What a histidine kinase surface asks of a small binder

The target is a histidine kinase from Archaea, and the sequence used here may be one domain of it.

Target sequence: MLSSVFFNILKNAVRHNDKEDIEIDIAVTEDMGTVTVQIADNGPGIPDSQKEAVFGKGEQGLKSPGTGMGLYLVATLVTSYGGEVWIEDNDPEGAVFLVELPKAR

The site poses a mixed chemical problem. Two kinds of surface meet there. One is a helical face rich in greasy side chains (Leu2, Phe6, Phe7, Leu10, Val14) but edged with the positive charges of Lys11 and Arg15. The other is a strand running from Asp21 to Glu30, where greasy residues (Ile22, Ile24, Ile26, Val28) alternate with acids or small residues. A binder has to cover grease, respect charge and pair with the strand, all at once.

The starting design is a minibinder of 83 residues. Its third helix lies against the greasy face, and its second strand pairs with the target's strand through backbone hydrogen bonds.

Starting binder: MSEEEILEEYIESEDNEKIKKIMKEVFKKLKKGEKPEVYIEGEDDKFVETILQNLEFLMLYVALLNPKKKKIKRMRFRYKRKQ

Predicted structure:
């Protein structure tokens, strides 16, 4: 199920990007109790007013290519694992999806 | 089995030879503490999505299976899409 979380984020980062030259930066940061995965793209980004709404069910979120529920599934699964997902702006343009999860022990 | 052997088996389990080759190159750089940079052109979005998922899993496994090393792993992936 964790594979579904990252697949839907990566799919969004590629399919929602309208650039000829696409850049994706992946960072994994490990701490004593958590792991954080950051997926940054150079696409159009997500307006602040929509950063929470994109994780909403279907018609309340961003139109996701190929599915109407991809990011909703991400939020649902991450929450079920005890984690958090959110979006920050990338510099100079694009979105950063951050997934923070407790380490499975 | 060593952490390196576990990751090598993961990489060798990949059936797509182009993806496997890229994974091996990324793993080599991660072992050296370098930031891998991957460049793809001439492929479609679905191939790119598949390899990104494999590379993300590789980075996650390296971070979780090697706690003595640097706690941050990074990579850059670039893809030139035909207009």
């Amino acid at each position: 199920m964790l594979s579904s979380v990252f697949f839907n984020i990566l799919k969004n980062a590629v399919r929602h990007n309208d650039k000829e030259d696409i850049e994706i930066d992946i960072a994994v940061t490990e701490d004593m109790g958590t792991v954080t995965v950051q997926i940054a793209d150079n696409g159009p980004g997500i307006p602040d007013s929509q950063k929470e709404a994109v994780f909403g069910k279907g018609e309340q979120g961003l139109k996701s290519p190929g599915t109407g529920m991809g990011l909703y599934l991400v939020a649902t699964l991450v929450t079920s694992y005890g984690g958090e997902v959110w979006i920050e702006d990338n510099d100079p343009e694009g979105a950063v999806f951050l997934v923070e999860l407790p380490k499975a022990r | 089995m060593s952490e390196e052997e576990i990751l090598e088996e993961y990489i060798e389990s990949e059936d797509n030879e182009k993806i496997k080759k890229i994974m091996k190159e990324v793993f080599k750089k991660l072992k050296k503490g370098e930031k891998p940079e991957v460049y793809i052109e001439g492929e479609d979005d679905k191939f790119v999505e598949t390899i990104l998922q494999n590379l993300e899993f590789l980075m996650l496994y390296v971070a979780l299976l090697n706690p003595k090393k640097k706690k941050i792993k990074r990579m850059r992936f670039r893809y030139k899409r035909k207009q």

Every structure and every outcome below comes from computation; nothing here has been measured at the bench. Each candidate is compared with the parent, meaning the best design so far.

Could you give a verdict on Asp45→Glu + Lys46→Arg: a predicted help, a hindrance, or neither for binding the target? Neither, really; the candidate ranks about level, and the parent stays. Both positions are in helix 3. Asp45 rests against target Val14, and Glu45 does the same. Residue 46 has no lasting contact with the target as either Lys or Arg. Both substitutions keep the original charge, which probably explains the flat result, even though Glu49 loses its contact with target Val14 and Leu52 its contact with target Ile24.

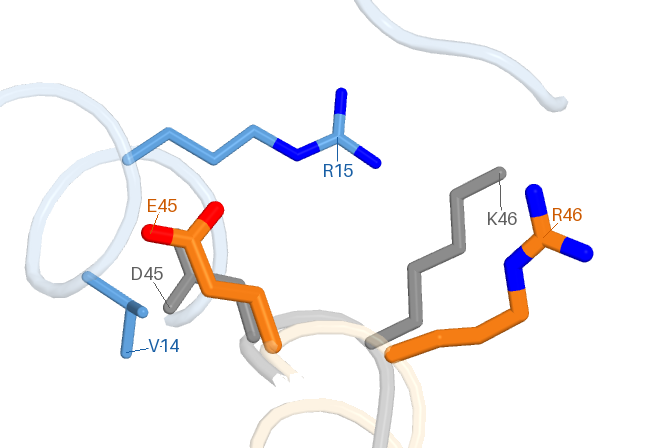
Close-up of Asp45→Glu + Lys46→Arg with target residues Val14 and Arg15; the old side chain is gray, the new one orange and the target's residues blue. These views use one predicted model apiece and draw its polar contacts as dashes; the description keeps to bonds found in a majority of the models.

In which direction does Tyr79→Val push predicted binding? Downward, so the parent is kept. Tyr79 is in strand 2, where its backbone hydrogen-bonds with the backbone of target Ile22 while its side chain covers that same isoleucine. Val79 keeps the backbone bond but loses the side-chain packing. The likely reason is size: valine is too small to replace the broad tyrosine ring. Leu52 also loses target Ile24, and Arg81 loses one hydrogen bond, to the backbone of target Lys19.

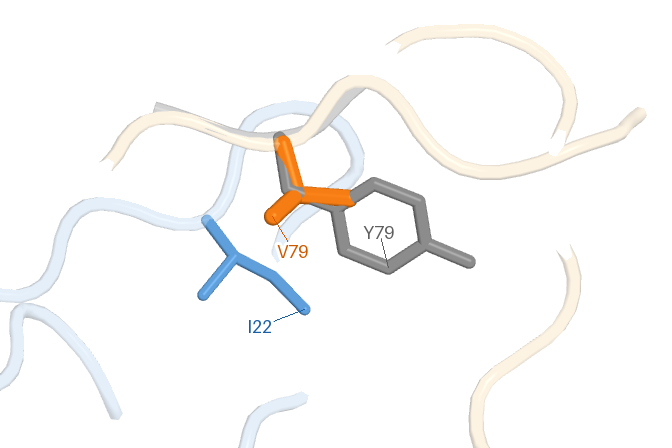
Close-up of Tyr79→Val with target residue Ile22.

If Met75→Trp went into the binder, would the modelled complex be more or less stable? Much less stable, and the parent carries on unchanged. Met75 sits mid-strand, its backbone bonded to that of target Ile26 and its side chain lying on the same residue. Trp75 isn't placed reliably by the model, so there are no new contacts to read. A cautious inference is that the large, rigid tryptophan doesn't fit where a slim, flexible methionine does.

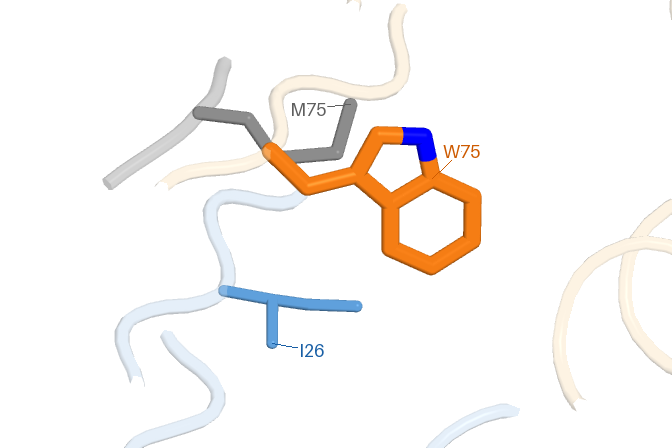
Close-up of Met75→Trp with target residue Ile26.

Is complex formation with the target favoured or disfavoured by Met59→Gly? Disfavoured, on the prediction, and the parent remains in place. Met59, in helix 3, covers target Ile26 and Val28. Gly59 has no side chain to offer and makes no lasting contact. Leu52, Glu56 and Met75 each lose a greasy neighbour on the target strand as well, while Leu60 picks up target Phe6. The loss of nonpolar cover at position 59 is the simplest explanation.

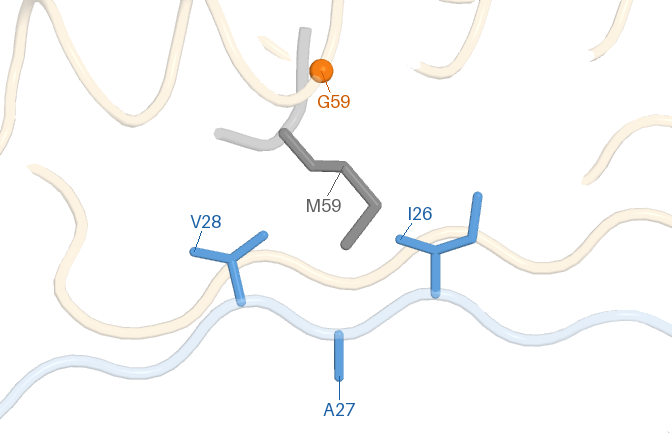
Close-up of Met59→Gly with target residues Ile26, Ala27 and Val28.

What verdict would you give Val48→Tyr for binding the target? Unfavourable; predicted binding goes down, and the parent holds its place. Val48 is a helix 3 residue that only grazes target Val14. The model can't settle on a position for Tyr48, so its contacts can't be described. Tyrosine's extra bulk may be hard to accommodate here, but the contacts themselves don't show why binding suffers.

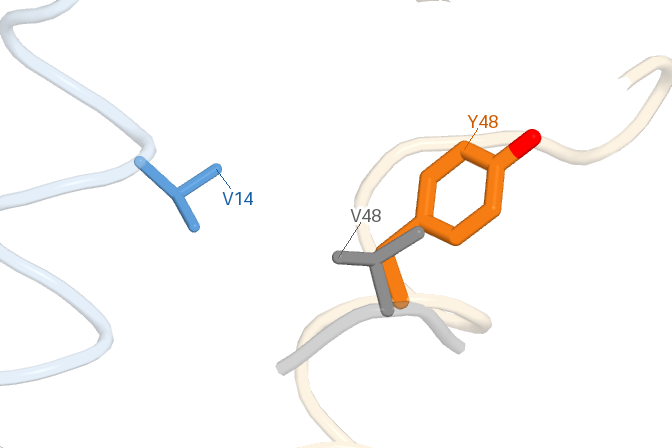
Close-up of Val48→Tyr with target residue Val14.

Does Glu49→Arg make this binder stickier to the target? No, less sticky by the computed ranking, and the parent is retained. Glu49, in helix 3, packs against target Lys11, Val14 and Arg15 and forms a salt bridge with Arg15. Arg49 gives all that up for a fleeting touch on target Phe7. Charge offers a ready inference: a positive side chain is poorly suited to a spot beside a lysine and an arginine. Nearby, Asp45, Leu52 and Glu56 each lose a contact too.

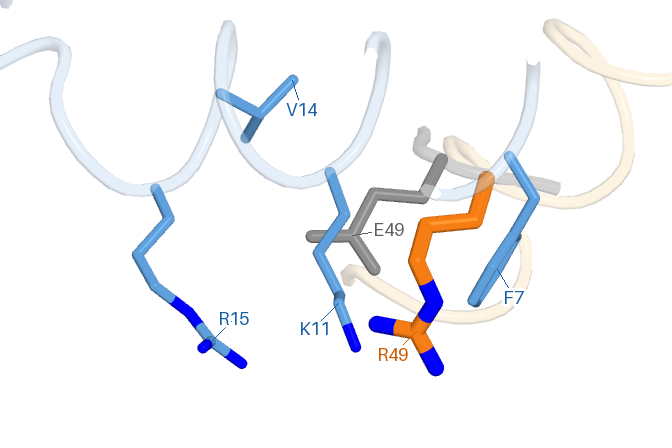
Close-up of Glu49→Arg with target residues Phe7, Lys11, Val14 and Arg15.

What would you say of Asp45→Arg: a predicted help, a hindrance, or neither? A hindrance, so the parent isn't replaced. Asp45 leans on target Val14, whereas Arg45 moves onto target Arg15, placing two positive charges close together. That repulsion probably contributes to the drop, and Glu at this same position, which keeps the negative charge, came out level. There are gains elsewhere, including a salt bridge from Lys35 to target Asp25, but they don't rescue the candidate.

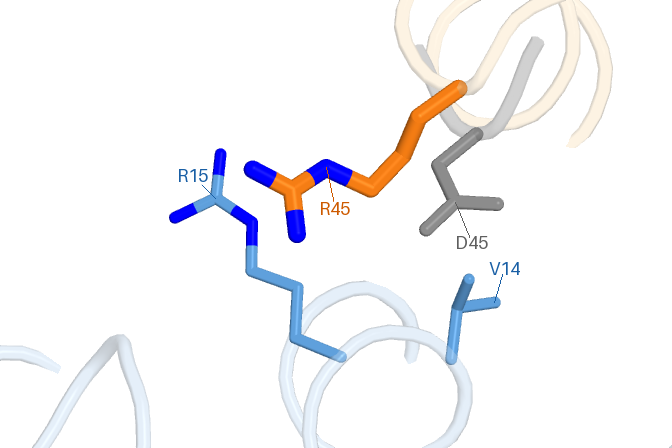
Close-up of Asp45→Arg with target residues Val14 and Arg15.

Which way does Arg81→Val move predicted binding? Sharply downward, and the parent stands. Arg81 lies in the loop just after strand 2. Its side chain hydrogen-bonds to the backbone of target Val14, Asn17 and Lys19, its own backbone bonds with that of target Glu20, and it also packs on target Ile22. The model gives no trustworthy position for Val81. Valine's side chain can't form hydrogen bonds, so losing the arginine's set is a plausible cause.

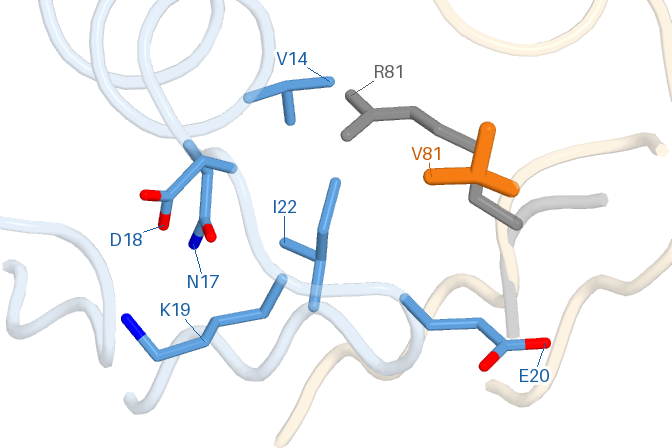
Close-up of Arg81→Val with target residues Val14, Asn17, Asp18, Lys19, Glu20 and Ile22.

With Glu56→Ala in the binder, would the complex be expected to be more or less stable? More stable, and this candidate becomes the new parent. Glu56, in helix 3, lies against target Phe6 and Ile26, two greasy residues that give its charge no partner. Ala56 keeps the contact with Phe6 and drops the one with Ile26, while nearby Leu60 now reaches target Phe6 and Val35. Removing a charge from a nonpolar patch is the likely benefit.

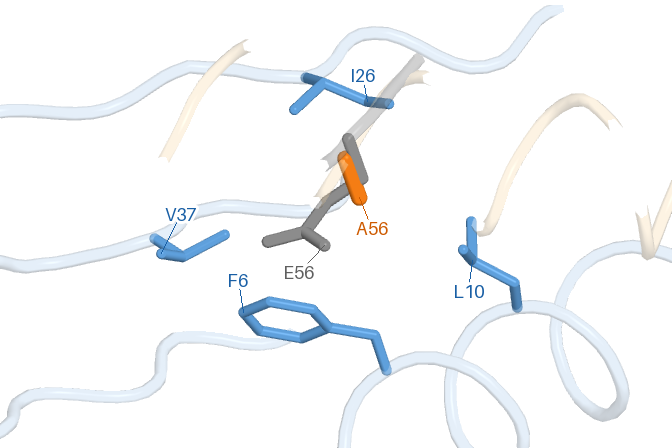
Close-up of Glu56→Ala with target residues Phe6, Leu10, Ile26 and Val37.

Does Lys68→Arg, made on this new parent, favour or disfavour complex formation? Neither; predicted formation is unaffected, and the parent is unchanged. Residue 68 is in the loop between helix 3 and strand 2, and has no lasting contact with the target before or after. Swapping one positive side chain for another, away from the interface, would be expected to matter little.

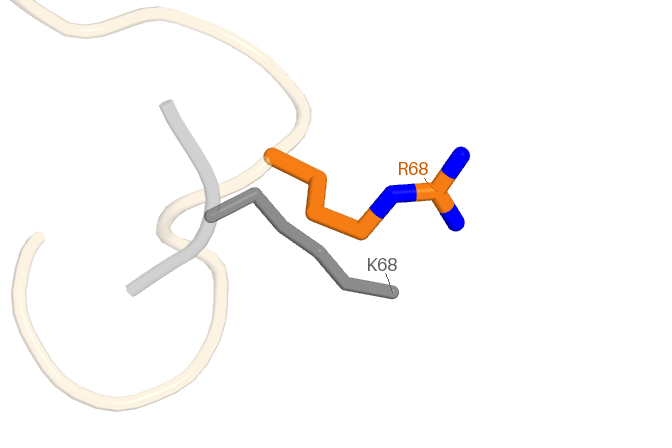
Close-up of Lys68→Arg, with no target residue close enough to be drawn.

What is the verdict on Val48→Trp + Leu52→Val? Strongly unfavourable; predicted binding falls a long way, and the parent remains. Trp48 gains real packing on target Val14 and Ile24. Val52 keeps target Leu10 and adds Phe7, but loses Ile24, which Leu52 had covered. Meanwhile Asp45 loses target Val14, and Glu49 loses both Val14 and Arg15. Perhaps the bulky tryptophan displaces its neighbours. Since the two substitutions arrive together, the damage can't be assigned to either one, though Tyr at position 48 also ranked lower on its own.

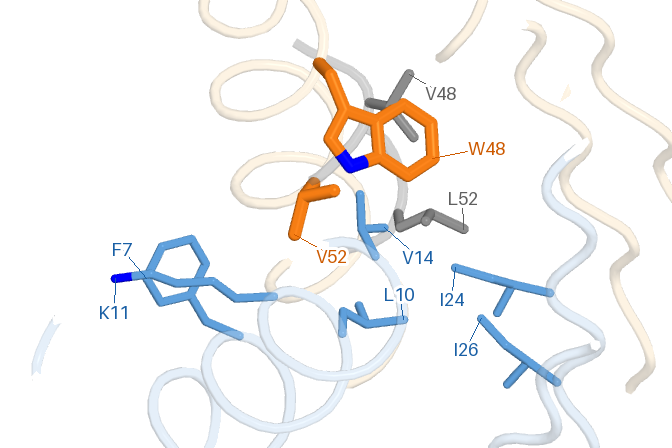
Close-up of Val48→Trp + Leu52→Val with target residues Phe7, Leu10, Lys11, Val14, Ile24 and Ile26.

Is the binder predicted to be stickier with Ile72→Tyr? No, about equally sticky, so the parent stays. Ile72 is at the start of strand 2 and packs on target Thr29. Tyr72 makes no lasting contact, and the backbone bond between neighbouring Lys71 and target Glu30 disappears. Arg74 gains packing on target Ala27, which may offset some of this, but the contacts don't fully explain why the result is so flat.

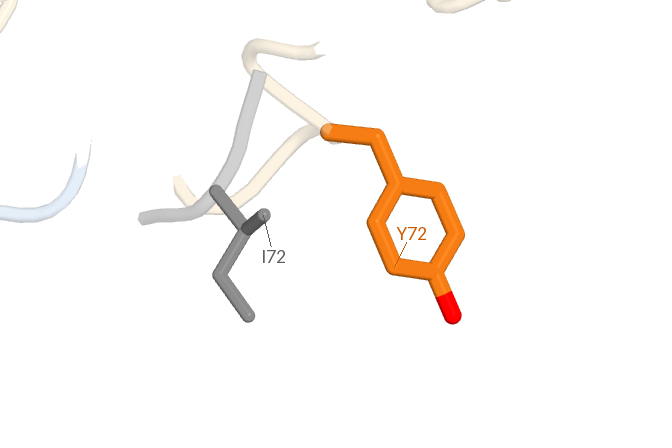
Close-up of Ile72→Tyr, the old binder laid onto the new pose, with no target residue close enough to be drawn.

How about Gln53→Ala + Lys73→Leu: a help, a hindrance, or neither, as predicted? A help, and the pair is carried forward as the new parent. In helix 3, Gln53 packs on target Phe7 and its side chain hydrogen-bonds to the backbone of target Ser3; Ala53 keeps only the packing. In strand 2, Leu73 preserves the backbone bond that Lys73 makes with target Val28. Ala56 gains target Ile26 and Met59 gains Val28, while Ile72 and Arg81 each lose a packing contact. Both substitutions make the binder less polar, which may suit this greasy site, but nothing here separates their contributions.

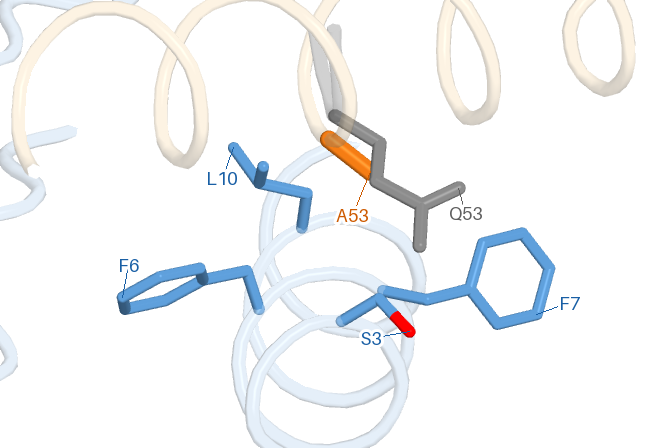
Close-up of Gln53→Ala with target residues Ser3, Phe6, Phe7 and Leu10.

In which direction does Arg81→Tyr take predicted binding? Downward, leaving the parent as it was. In the current parent, the Arg81 side chain still hydrogen-bonds to the backbone of target Val14, Asn17 and Lys19. Tyr81 retains just the backbone bond with target Glu20. Together with the valine result, this suggests that the backbone bond is not enough and that the long, charged arginine side chain earns its place.

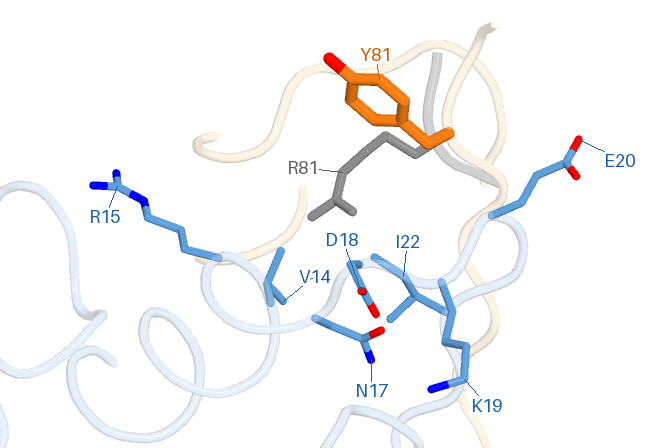
Close-up of Arg81→Tyr with target residues Val14, Arg15, Asn17, Asp18, Lys19, Glu20 and Ile22.

Would Arg78→Lys leave the modelled complex more or less stable? About equally stable, so the parent is kept. Arg78, in strand 2, packs on target Glu23, and Lys78 does likewise. Both side chains are long and positive, a sensible match for an acid, and that shared character probably accounts for the tie.

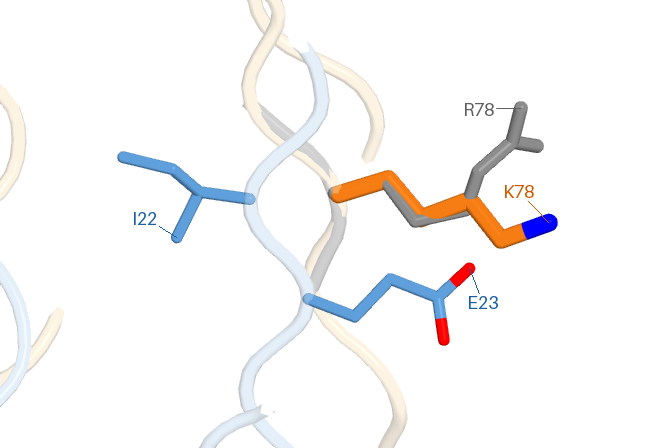
Close-up of Arg78→Lys with target residues Ile22 and Glu23.

Is complex formation favoured or disfavoured by Met59→Leu? Neither; the predicted effect is flat, and the parent continues. Leu59 packs on target Ile26 and Val28 just as Met59 does, although Phe77 loses its packing on target Ile24. Set beside the poorer glycine candidate, this suggests that position 59 needs a sizeable nonpolar side chain more than it needs methionine in particular.

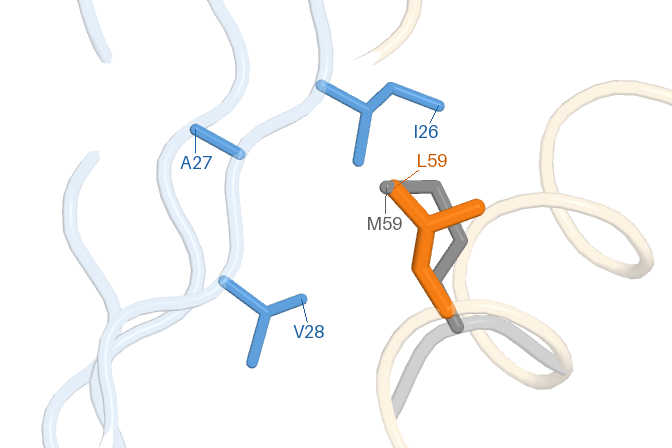
Close-up of Met59→Leu with target residues Ile26, Ala27 and Val28.

What verdict does Asn66→Tyr + Lys68→His earn for binding the target? Neutral; predicted binding is flat, and the parent is untouched. Both residues are in the loop between helix 3 and strand 2, and neither the old nor the new side chains hold any lasting contact with the target. Even changes of size and charge seem to matter little this far from the interface.

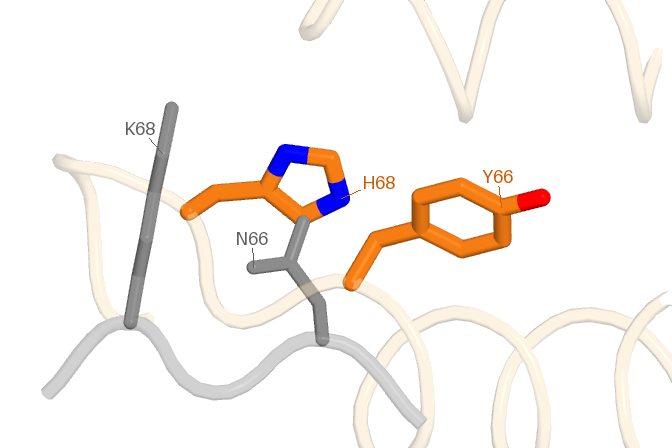
Close-up of Asn66→Tyr + Lys68→His, with no target residue close enough to be drawn.

Does Lys70→Val make the binder stickier, according to the model? No, about equally sticky, and the parent remains. Lys70 is in the same loop and has no lasting contact with the target. Val70 merely brushes target Glu30, while Arg81 regains its packing on target Ile22. So slight a contact at position 70 would not be expected to count for much.

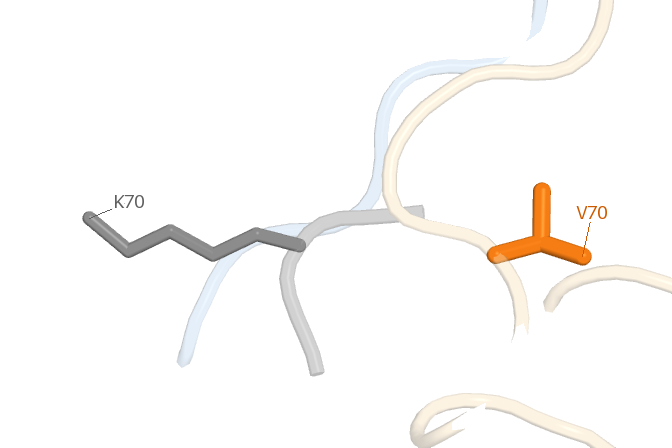
Close-up of Lys70→Val, the old binder laid onto the new pose, with no target residue close enough to be drawn.

Could you judge Phe57→Met: a predicted help, a hindrance, or neither? A help, and the candidate replaces the parent. In the current parent, Phe57 in helix 3 packs on target Leu2 and Phe6. Met57 keeps both and adds Ser3. Arg81 regains target Ile22, while Phe77 loses packing on target Ile24. Methionine is as nonpolar as this patch seems to require, and its flexible chain may settle more easily than a rigid ring.

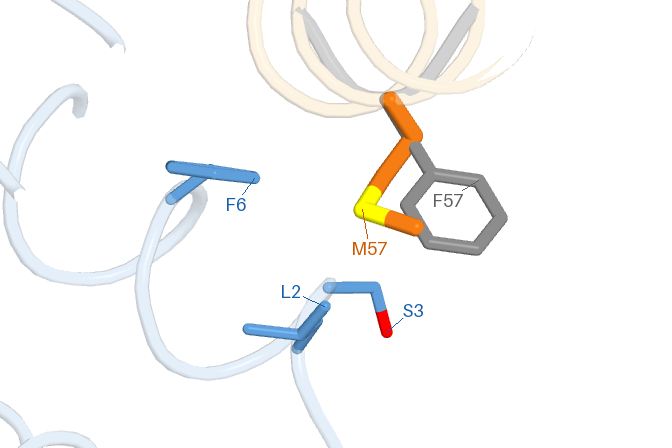
Close-up of Phe57→Met with target residues Leu2, Ser3 and Phe6.

That last candidate is the best design overall. It carries Gln53→Ala, Glu56→Ala, Phe57→Met and Lys73→Leu, and is predicted to bind far better than the starting binder.

Final binder: MSEEEILEEYIESEDNEKIKKIMKEVFKKLKKGEKPEVYIEGEDDKFVETILANLAMLMLYVALLNPKKKKILRMRFRYKRKQ

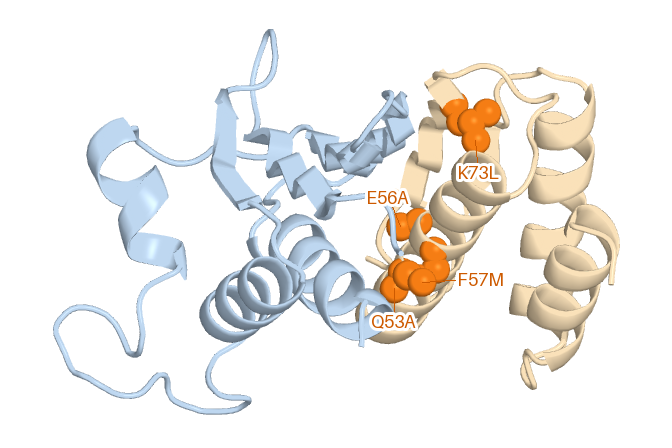
The whole final complex, with the target pale blue, the binder pale orange and the side chains that differ from the start shown as orange spheres.

What, then, does this target want from a binder? Along helix 3, the predictions favor nonpolar side chains facing the greasy surface. Position 56 does better with small, uncharged alanine than with glutamate, and position 57 better with methionine than with phenylalanine. Position 59 accepts methionine or leucine but not glycine. Alanine at 53 and leucine at 73 look promising, but only as a pair.

Where the helix nears target Lys11 and Arg15, the predictions favor acids: aspartate or glutamate at 45, and glutamate at 49. Arginine is best avoided at both. Position 48 is best left as valine, since tyrosine ranks lower and tryptophan fails in company with Leu52→Val.

Along strand 2, backbone pairing needs suitable side chains to go with it. The predictions favor tyrosine over valine at 79, methionine over tryptophan at 75, and a long positive side chain, arginine or lysine, at 78 beside target Glu23. Arg81 is the residue to protect: both valine and tyrosine give up predicted binding there. Position 72 tolerates isoleucine or tyrosine, and the loop positions 66, 68 and 70 tolerate the changes tried, so they are poor places to look for gains. Above all, avoid stranding a charge on grease, placing positive beside positive, or forcing a bulky ring into a spot that suits a slimmer side chain.